# Nanobody substitutions against a Gp49-like protein

The target was the phage-derived protein Gp49-like, from Bacteroidales: MCYICTMEKEIRETYHSEEYDKYYNCLDEKIKAKYDYVESIIKTQYVVNKKFVKILEGTEFYEARVSVGTNEYRTIIFAIDARSFMESKRVIFLNSFLKKDTKQYKGEIEIARHIMNKYIVEDNDND

The starting nanobody, numbered sequentially rather than by an antibody scheme: DVQLQASGGGSVQAGGSLRLSCVASQNVDDFLTTGWYRQVPGSQRERVALIYNGFPYYAGSVEGRFTISRDNAKNSIYLQMNNLKPEDSAVYYCRARDDDAYWGQGTQVTVSS

Structure prediction before any mutation:
């Protein structure tokens, strides 16, 4: 039996907003399994392929990407206490949606900023 | 050791404007966050506005009225405060943080009705 490389070290911790958890918990199990796989990639891979995580140009956010059949799911994520996703050790999942067209992003980015504003306030309370 | 020096406070009537300045002893781009907090006596310090990795975030009570900015050449962080209300009266503190947090001395803002 070969267990030499059996456990990949987690290099990032992931956190979920309440808004993300509400969306995730309503997904059927096949879609959840794909979400879980992409989350495991985020937790273990220093360099993450653009098919899984891509920068949202002109914003502070990245998107995690899940494909199930013809459906494309997107999750807006933020690298906590880091200037880039690659250098991050902590990532928060903010909001998630089924992509239908690119016009959705403006609204979803605004939702993500609102969620982030809640978490920034909480961090400041912990001197 | 990081030093921050805040200024620009004063007294103004409701509806007026003030501009706060904070000068750091080093480049403000060195910090992951830079921002402004305020405190009314007997209350905890609260966030007003900050720049997090180059992106601004505002408390809901000041959004649309206050604008945070910085000038890296002058090692400075600014808070433009427009349409001031009596509820904005407080001591304002600037803050810069990477691993450790550094605070400026307060500057008093008083808004009379």
């Amino acid at each position: 039996m070969c267990y030499i490389c059996t456990m990949e070290k987690e290099i990032r911790e992931t956190y979920h907003s309440e808004e993300y958890d509400k969306y995730y918990n309503c997904l059927d199990e096949k879609i959840k399994a794909k979400y879980d796989y992409v989350e495991s990639i985020i937790k273990t891979q220093y360099v993450v392929n653009k098919k899984f995580v891509k920068i949202l140009e002109g914003t502070e956010f990245y998107e995690a990407r899940v494909s199930v059949g013809t459906n494309e799911y997107r999750t807006i994520i933020f690298a906590i206490d880091a200037r880039s996703f690659m250098e991050s050790k902590r990532v928060i999942f903010l909001n998630s949606f089924l992509k239908k067209d690119t016009k959705q992003y403006k609204g979803e980015i605004e939702i993500a900023r609102h969620i982030m504003n809640k978490y920034i306030v909480e961090d400041n309370d912990n001197d | 050791d990081v030093q921050l020096q805040a200024s620009g406070g004063g007294s103004v009537q409701a509806g007026g404007s003030l501009r706060l300045s904070c000068v750091a002893s080093q480049n403000v781009d060195d910090f992951l966050t830079t921002g402004w907090y305020r405190q009314v006596p007997g209350s905890q310090r609260e966030r007003v506005a900050l720049i997090y990795n180059g992106f601004p975030y505002y408390a809901g009570s000041v959004e649309g009225r206050f604008t945070i900015s910085r000038d890296n050449a002058k090692n400075s962080i600014y808070l433009q405060m427009n349409n001031l209300k009596p509820e904005d009266s407080a001591v304002y503190y600037c803050r810069a943080r990477d691993d450790d947090a550094y605070w400026g001395q307060g500057t008093q803002v008083t808004v009379s009705s």

All structures and outcomes here are computer predictions, not laboratory measurements.

## 1. Positions 30, 31 and 55

The first variant changed nanobody Asp30 to Thr, Phe31 to Tyr and Phe55 to Tyr. Asp30 and Phe31, in CDR1, had grazed target Arg83, while Phe55, in CDR2, lay against target Thr59 and Glu60.

It was a better predicted binder and became the baseline. Tyr55 packed against target Glu60 and Arg113, charged neighbours that may suit a more polar ring, although no substitution was tested alone.

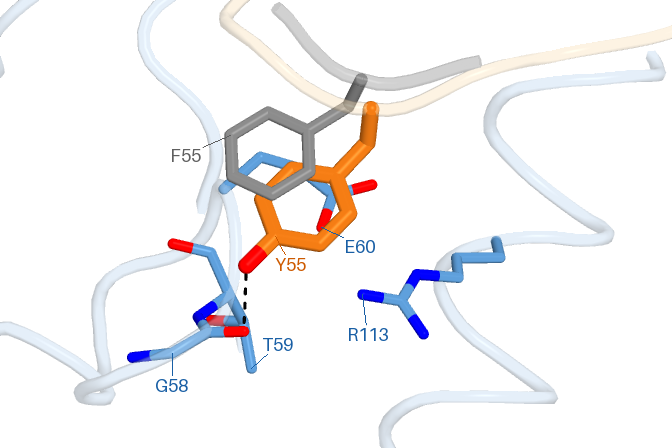
Phe55 to Tyr, with the old side chain gray, the new one orange and target Gly58, Thr59, Glu60 and Arg113 blue. Here and below, any dashes link polar atoms that lie close in one sampled model; the text follows the consensus of the predictions, so the two can differ.

## 2. Positions 53, 57 and 101

Next came Asn53 to Phe, Tyr57 to Phe and Ala101 to Ser. On the target, Asn53 had contacted Phe78 and Arg83, Tyr57 had hydrogen-bonded to Glu60, and Ala101 had brushed Asp127.

The variant scored far below the baseline, with no reliable binding position. Crowding at 53 or the missing hydroxyl at 57 may have contributed.

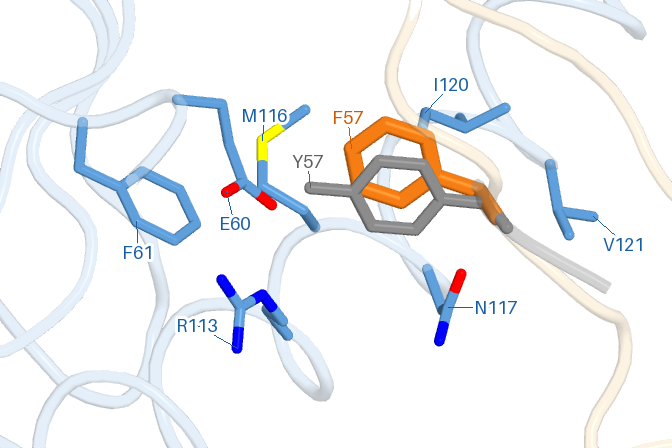
Tyr57 to Phe near target Glu60, Arg113, Met116 and Asn117.

## 3. Positions 32, 55, 58 and 101

This variant combined Leu32 to Val, Tyr55 to Asn, Tyr58 to Ser and Ala101 to Gly. Leu32 had covered target Asp81 to Arg83, and Tyr55 target Glu60 and Arg113. Tyr58's backbone had bonded to target Asn117, while Ala101 made little contact.

Predicted binding was much poorer, and the pose was uncertain. Every side chain shrank, plausibly leaving too little packing surface.

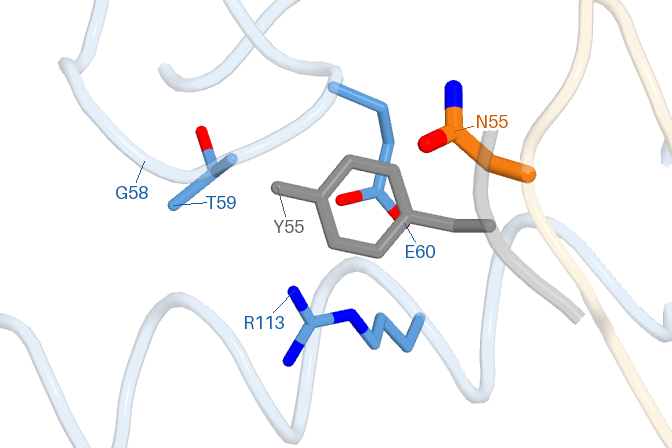
Tyr55 to Asn beside target Thr59, Glu60 and Arg113.

## 4. Positions 29, 30, 52 and 57

The substitutions were Asp29 to Trp, Thr30 to Arg, Tyr52 to Asp and Tyr57 to Trp. Asp29 and Thr30 had adjoined target Arg83. Tyr52 had rested on target Phe78, Met116 and Ile120, and Tyr57 on the helix carrying Met116.

This variant fell far below the baseline and could not be placed with confidence. One possible cause was Asp52, which offered a charge to a hydrophobic patch.

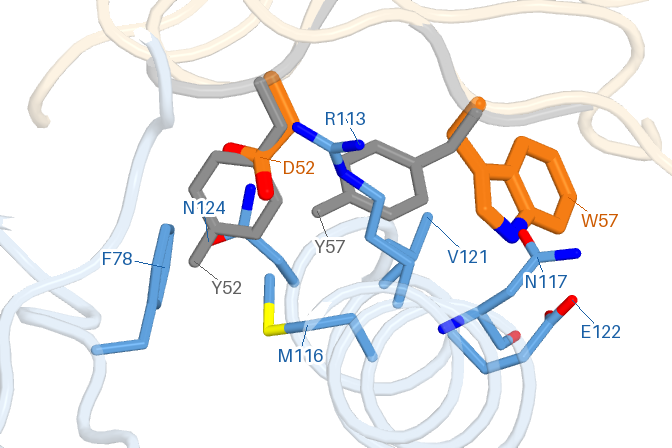
Tyr52 to Asp and Tyr57 to Trp, laid onto the baseline pose near target Phe78, Arg113, Met116 and Asn117.

## 5. Position 33

Thr33, a CDR1 residue without lasting target contact, was changed to Arg.

The result was a better predicted binder and the new baseline. Arg33 formed a salt bridge with target Asp123 and a hydrogen bond with target Asn124. Its length and positive charge probably let it reach an acidic tail that threonine could not.

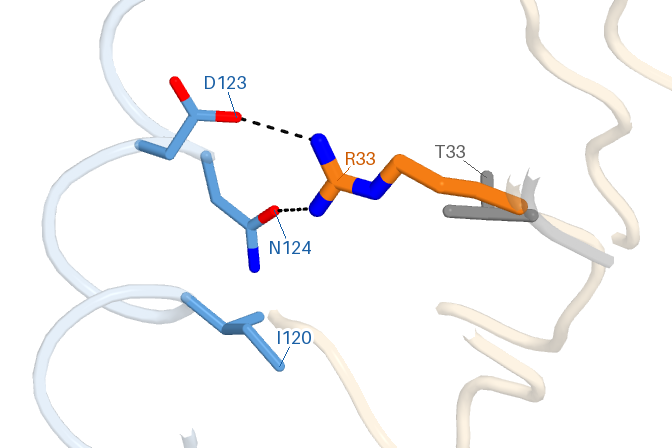
Thr33 to Arg with target Ile120, Asp123 and Asn124.

## 6. Position 58

Tyr58, whose backbone hydrogen-bonded to target Asn117, was changed to His.

The variant scored far below the baseline. The backbone bond survived, but the nanobody shifted: Leu32 left target Ala82, and framework Arg47 met target Val121. These contacts did not clearly explain the drop.

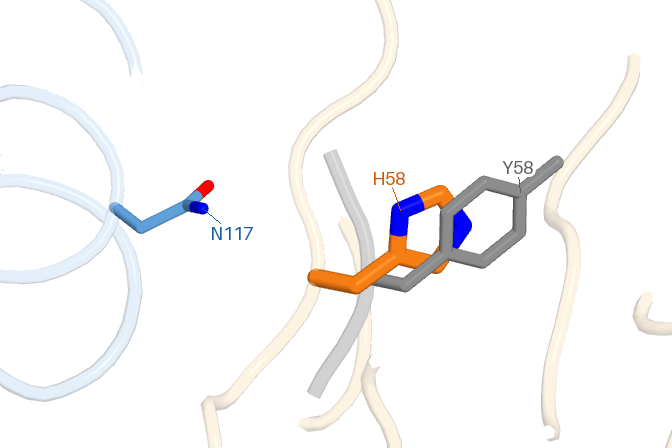
Tyr58 to His beside target Asn117.

## 7. Positions 29, 53, 58 and 95

Here Tyr58 to His was joined by Asp29 to Glu, Asn53 to Ser and Arg95 to Tyr. The backbones at 29 and 58 had bonded to target Arg83 and Asn117, respectively. Asn53 had also engaged target Arg83, and Arg95, in CDR3, had paired with target Asp127.

This was a far better predicted binder, and all four substitutions entered the baseline. Both backbone bonds persisted, and Ser53 sat against target Phe78. Tyr95 packed against and hydrogen-bonded to target Asp123, whose backbone gained a bond from framework Tyr37. A closer fit to the tail may have helped. Since His58 alone had fared badly, the other substitutions apparently offset it or changed its effect.

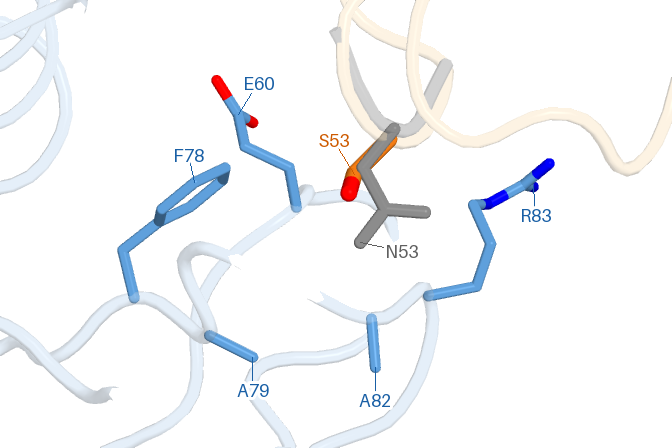
Asn53 to Ser near target Phe78, Ala82 and Arg83.

## 8. Positions 30, 57 and 58

Thr30 to Asp, Tyr57 to Phe and His58 to Tyr came together. The backbones of Thr30 and His58 had bonded to target Arg83 and Asn117, respectively, and Tyr57 to target Glu60.

The variant scored below the baseline. Phe57 kept most of the packing but lacked a hydroxyl for Glu60, and nanobody positions 30 and 31 lost their backbone bonds to Arg83. Either loss could have mattered.

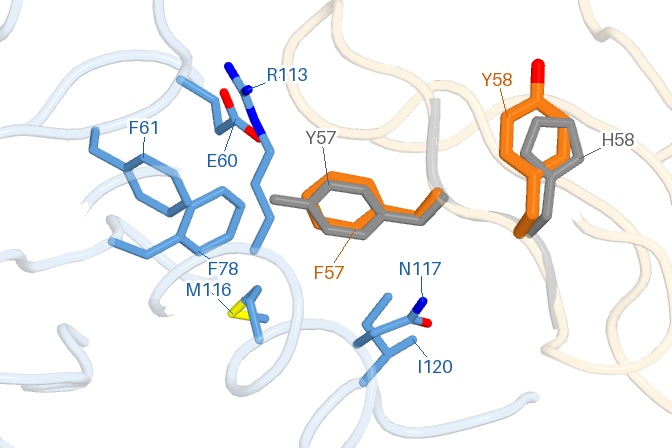
Tyr57 to Phe and His58 to Tyr near target Glu60, Met116, Asn117 and Ile120.

## 9. Position 52

Tyr52 was changed to Ala. Its ring had covered target Phe78, Met116 and Ile120, and it had hydrogen-bonded to the backbone of target Ile80.

The result was a much poorer predicted binder. Ala52 scarcely reached the target, and the pose moved. A methyl group was probably too small to fill this hydrophobic site.

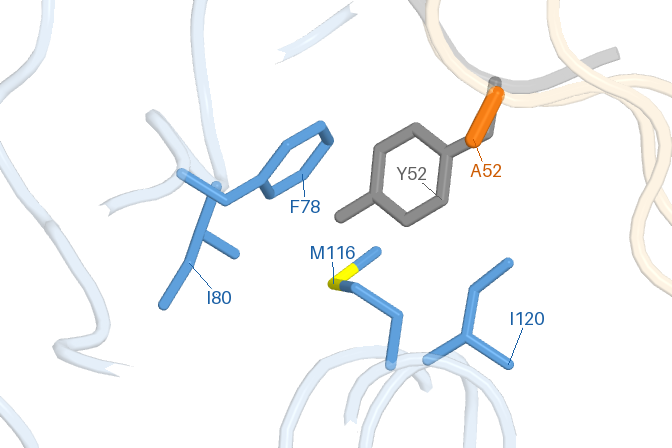
Tyr52 to Ala among target Phe78, Ile80, Met116 and Ile120.

## 10. Positions 30, 53 and 55

This variant changed Thr30 to Asp, Ser53 to Ile and Tyr55 to Gly. On the target, Thr30 had bonded to Arg83, Ser53 had touched Phe78, and Tyr55 had lain against Glu60 and Arg113.

It scored far below the baseline, without a dependable pose. Glycine removed a packing ring and may have loosened CDR2, while isoleucine may have crowded it.

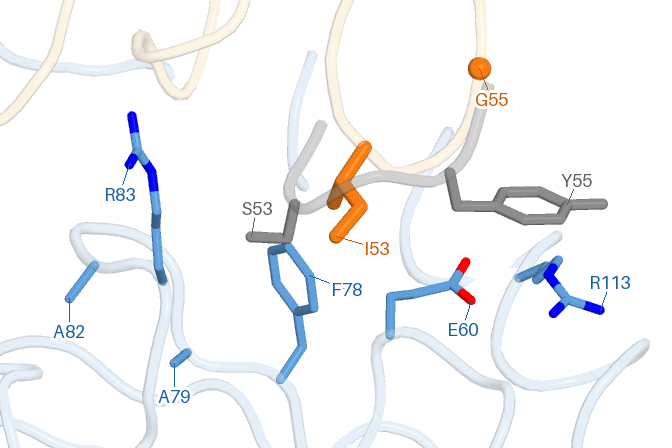
Ser53 to Ile and Tyr55 to Gly near target Glu60, Phe78, Arg83 and Arg113.

## 11. Positions 31, 54, 58 and 95

The substitutions were Tyr31 to Glu, Gly54 to Asp, His58 to Gln and Tyr95 to Trp. Tyr31 had made a backbone bond to target Arg83, which Gly54 grazed. His58 had engaged target Asn117, and Tyr95 target Asp123.

Predicted binding was far poorer, and no convincing complex emerged. Acids near Arg83 might have seemed complementary, but the target's nearby acidic residues could have repelled them.

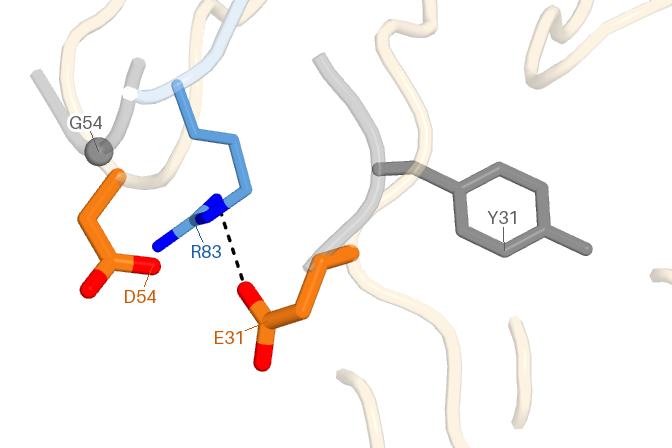
Tyr31 to Glu and Gly54 to Asp near target Arg83.

## 12. Position 97

Arg97, a CDR3 residue salt-bridged to target Asp123, was changed to Pro.

This variant landed far below the baseline. Pro97 made no sustained contact, the pose shifted, and nanobody Tyr37 lost its bonds to target Glu122 and Asp123. Losing the charge probably released the tail, though proline may also have distorted CDR3.

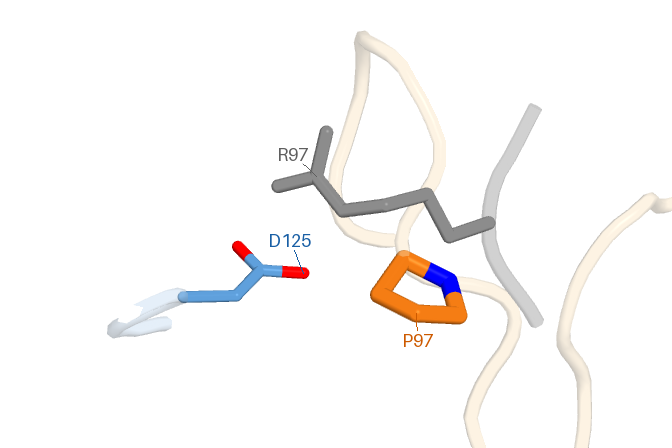
Arg97 to Pro near target Asp125, with the old binder laid onto the new pose.

## 13. Positions 52, 55, 95 and 97

Tyr52 to Gln, Tyr55 to Phe, Tyr95 to Phe and Arg97 to Ser were combined. Tyr52 had occupied the target's hydrophobic patch, Tyr55 had adjoined target Glu60, and Tyr95 and Arg97 had both held target Asp123.

The variant was a much poorer predicted binder, with an altered pose. Gln52 kept the bond to target Ile80 but lost Met116, while Phe55 still packed. Neither CDR3 replacement held Asp123, suggesting that the lost hydroxyl and charge contributed.

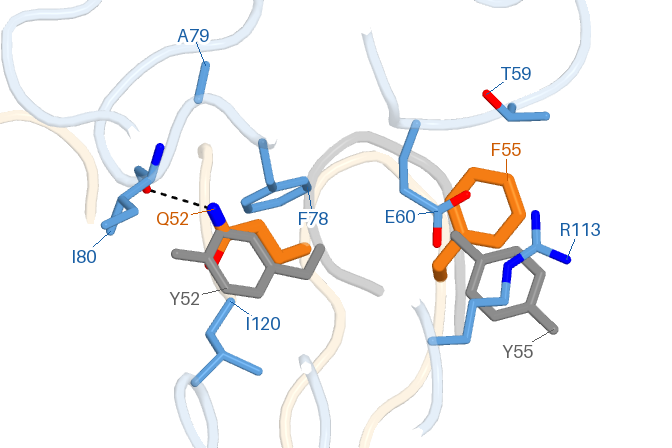
Tyr52 to Gln and Tyr55 to Phe near target Glu60, Phe78, Ile80 and Ile120.

## 14. Position 57

Tyr57 was changed to Glu. It had hydrogen-bonded to target Glu60 and packed against target Arg113, Met116, Asn117 and Ile120.

The variant scored far below the baseline, and its placement was unreliable. Glutamate likely both gave up the ring's packing and repelled Glu60.

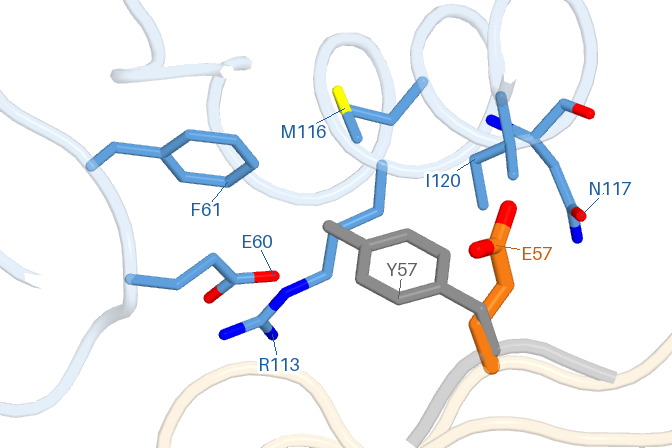
Tyr57 to Glu, laid onto the baseline pose near target Glu60, Arg113, Met116 and Ile120.

## 15. Positions 50, 53, 54 and 58

This variant carried Leu50 to Val, Ser53 to Asn, Gly54 to Leu and His58 to Arg. On the target, Leu50 had brushed Ile120, Ser53 had touched Phe78, Gly54 had grazed Arg83, and His58 had bonded to Asn117.

It was a far poorer predicted binder with no trustworthy pose. Earlier baselines had tolerated Asn53, so suspicion fell more on the others, perhaps on Leu54 straining a turn suited to glycine.

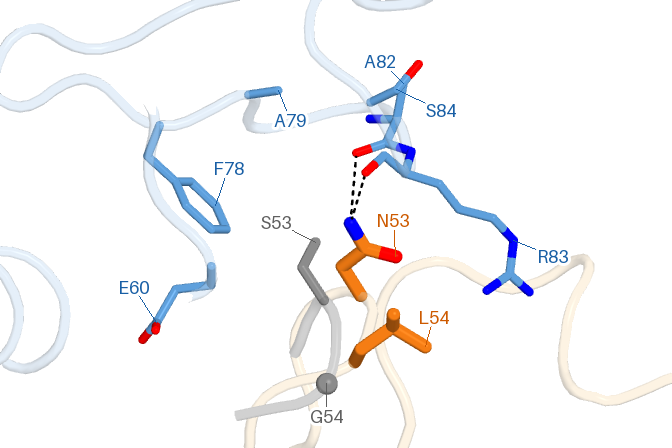
Ser53 to Asn and Gly54 to Leu near target Phe78, Ala82 and Arg83.

## 16. Positions 30, 52, 58 and 95

The substitutions were Thr30 to Asp, Tyr52 to Phe, His58 to Tyr and Tyr95 to Arg. The old residues had hydrogen-bonded to target Arg83, Ile80, Asn117 and Asp123, respectively.

The variant scored far below the baseline. Phe52 kept its packing, and Arg95 formed a salt bridge with target Asp125, but all those earlier bonds disappeared. The new charge pairing apparently could not compensate.

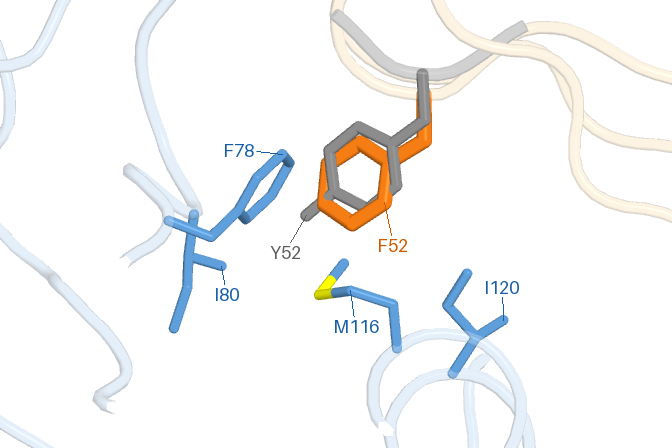
Tyr52 to Phe among target Phe78, Ile80, Met116 and Ile120.

## What the predictions favored

The best design was variant 7, which retained the substitutions of variants 1 and 5 and was a far better predicted binder than the start: DVQLQASGGGSVQAGGSLRLSCVASQNVETYLRTGWYRQVPGSQRERVALIYSGYPYHAGSVEGRFTISRDNAKNSIYLQMNNLKPEDSAVYYCYARDDDAYWGQGTQVTVSS

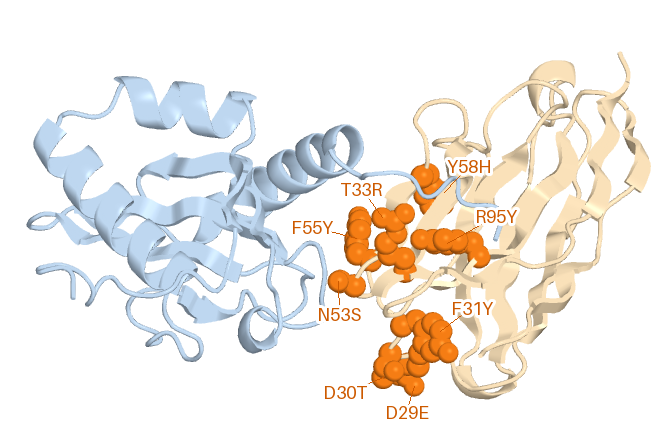
The final complex, with the target pale blue, the nanobody pale orange and side chains that differ from the start as orange spheres.

The predictions favored tyrosines at nanobody positions 52 and 57, with rings covering the target's Phe78, Met116 and Ile120 patch and hydroxyls available to its Ile80 backbone and Glu60. The ring at 55 and small serine at 53 accompanied them, though neither was tested alone.

At the target's acidic tail, the predictions favored positive charges and hydrogen-bond donors. Nanobody Arg33 finally bonded to the Val121 backbone, Tyr95 and Arg97 held Asp123, and framework Tyr37 and Arg47 engaged Glu122. Nanobody positions 29 to 31 and 58 bonded through their backbones, leaving their side-chain preferences less clear.

The clearest substitutions to avoid were alanine at 52, glutamate at 57 and proline at 97. His58 belonged to the best design but scored poorly when introduced alone, so it should not be transferred without its context.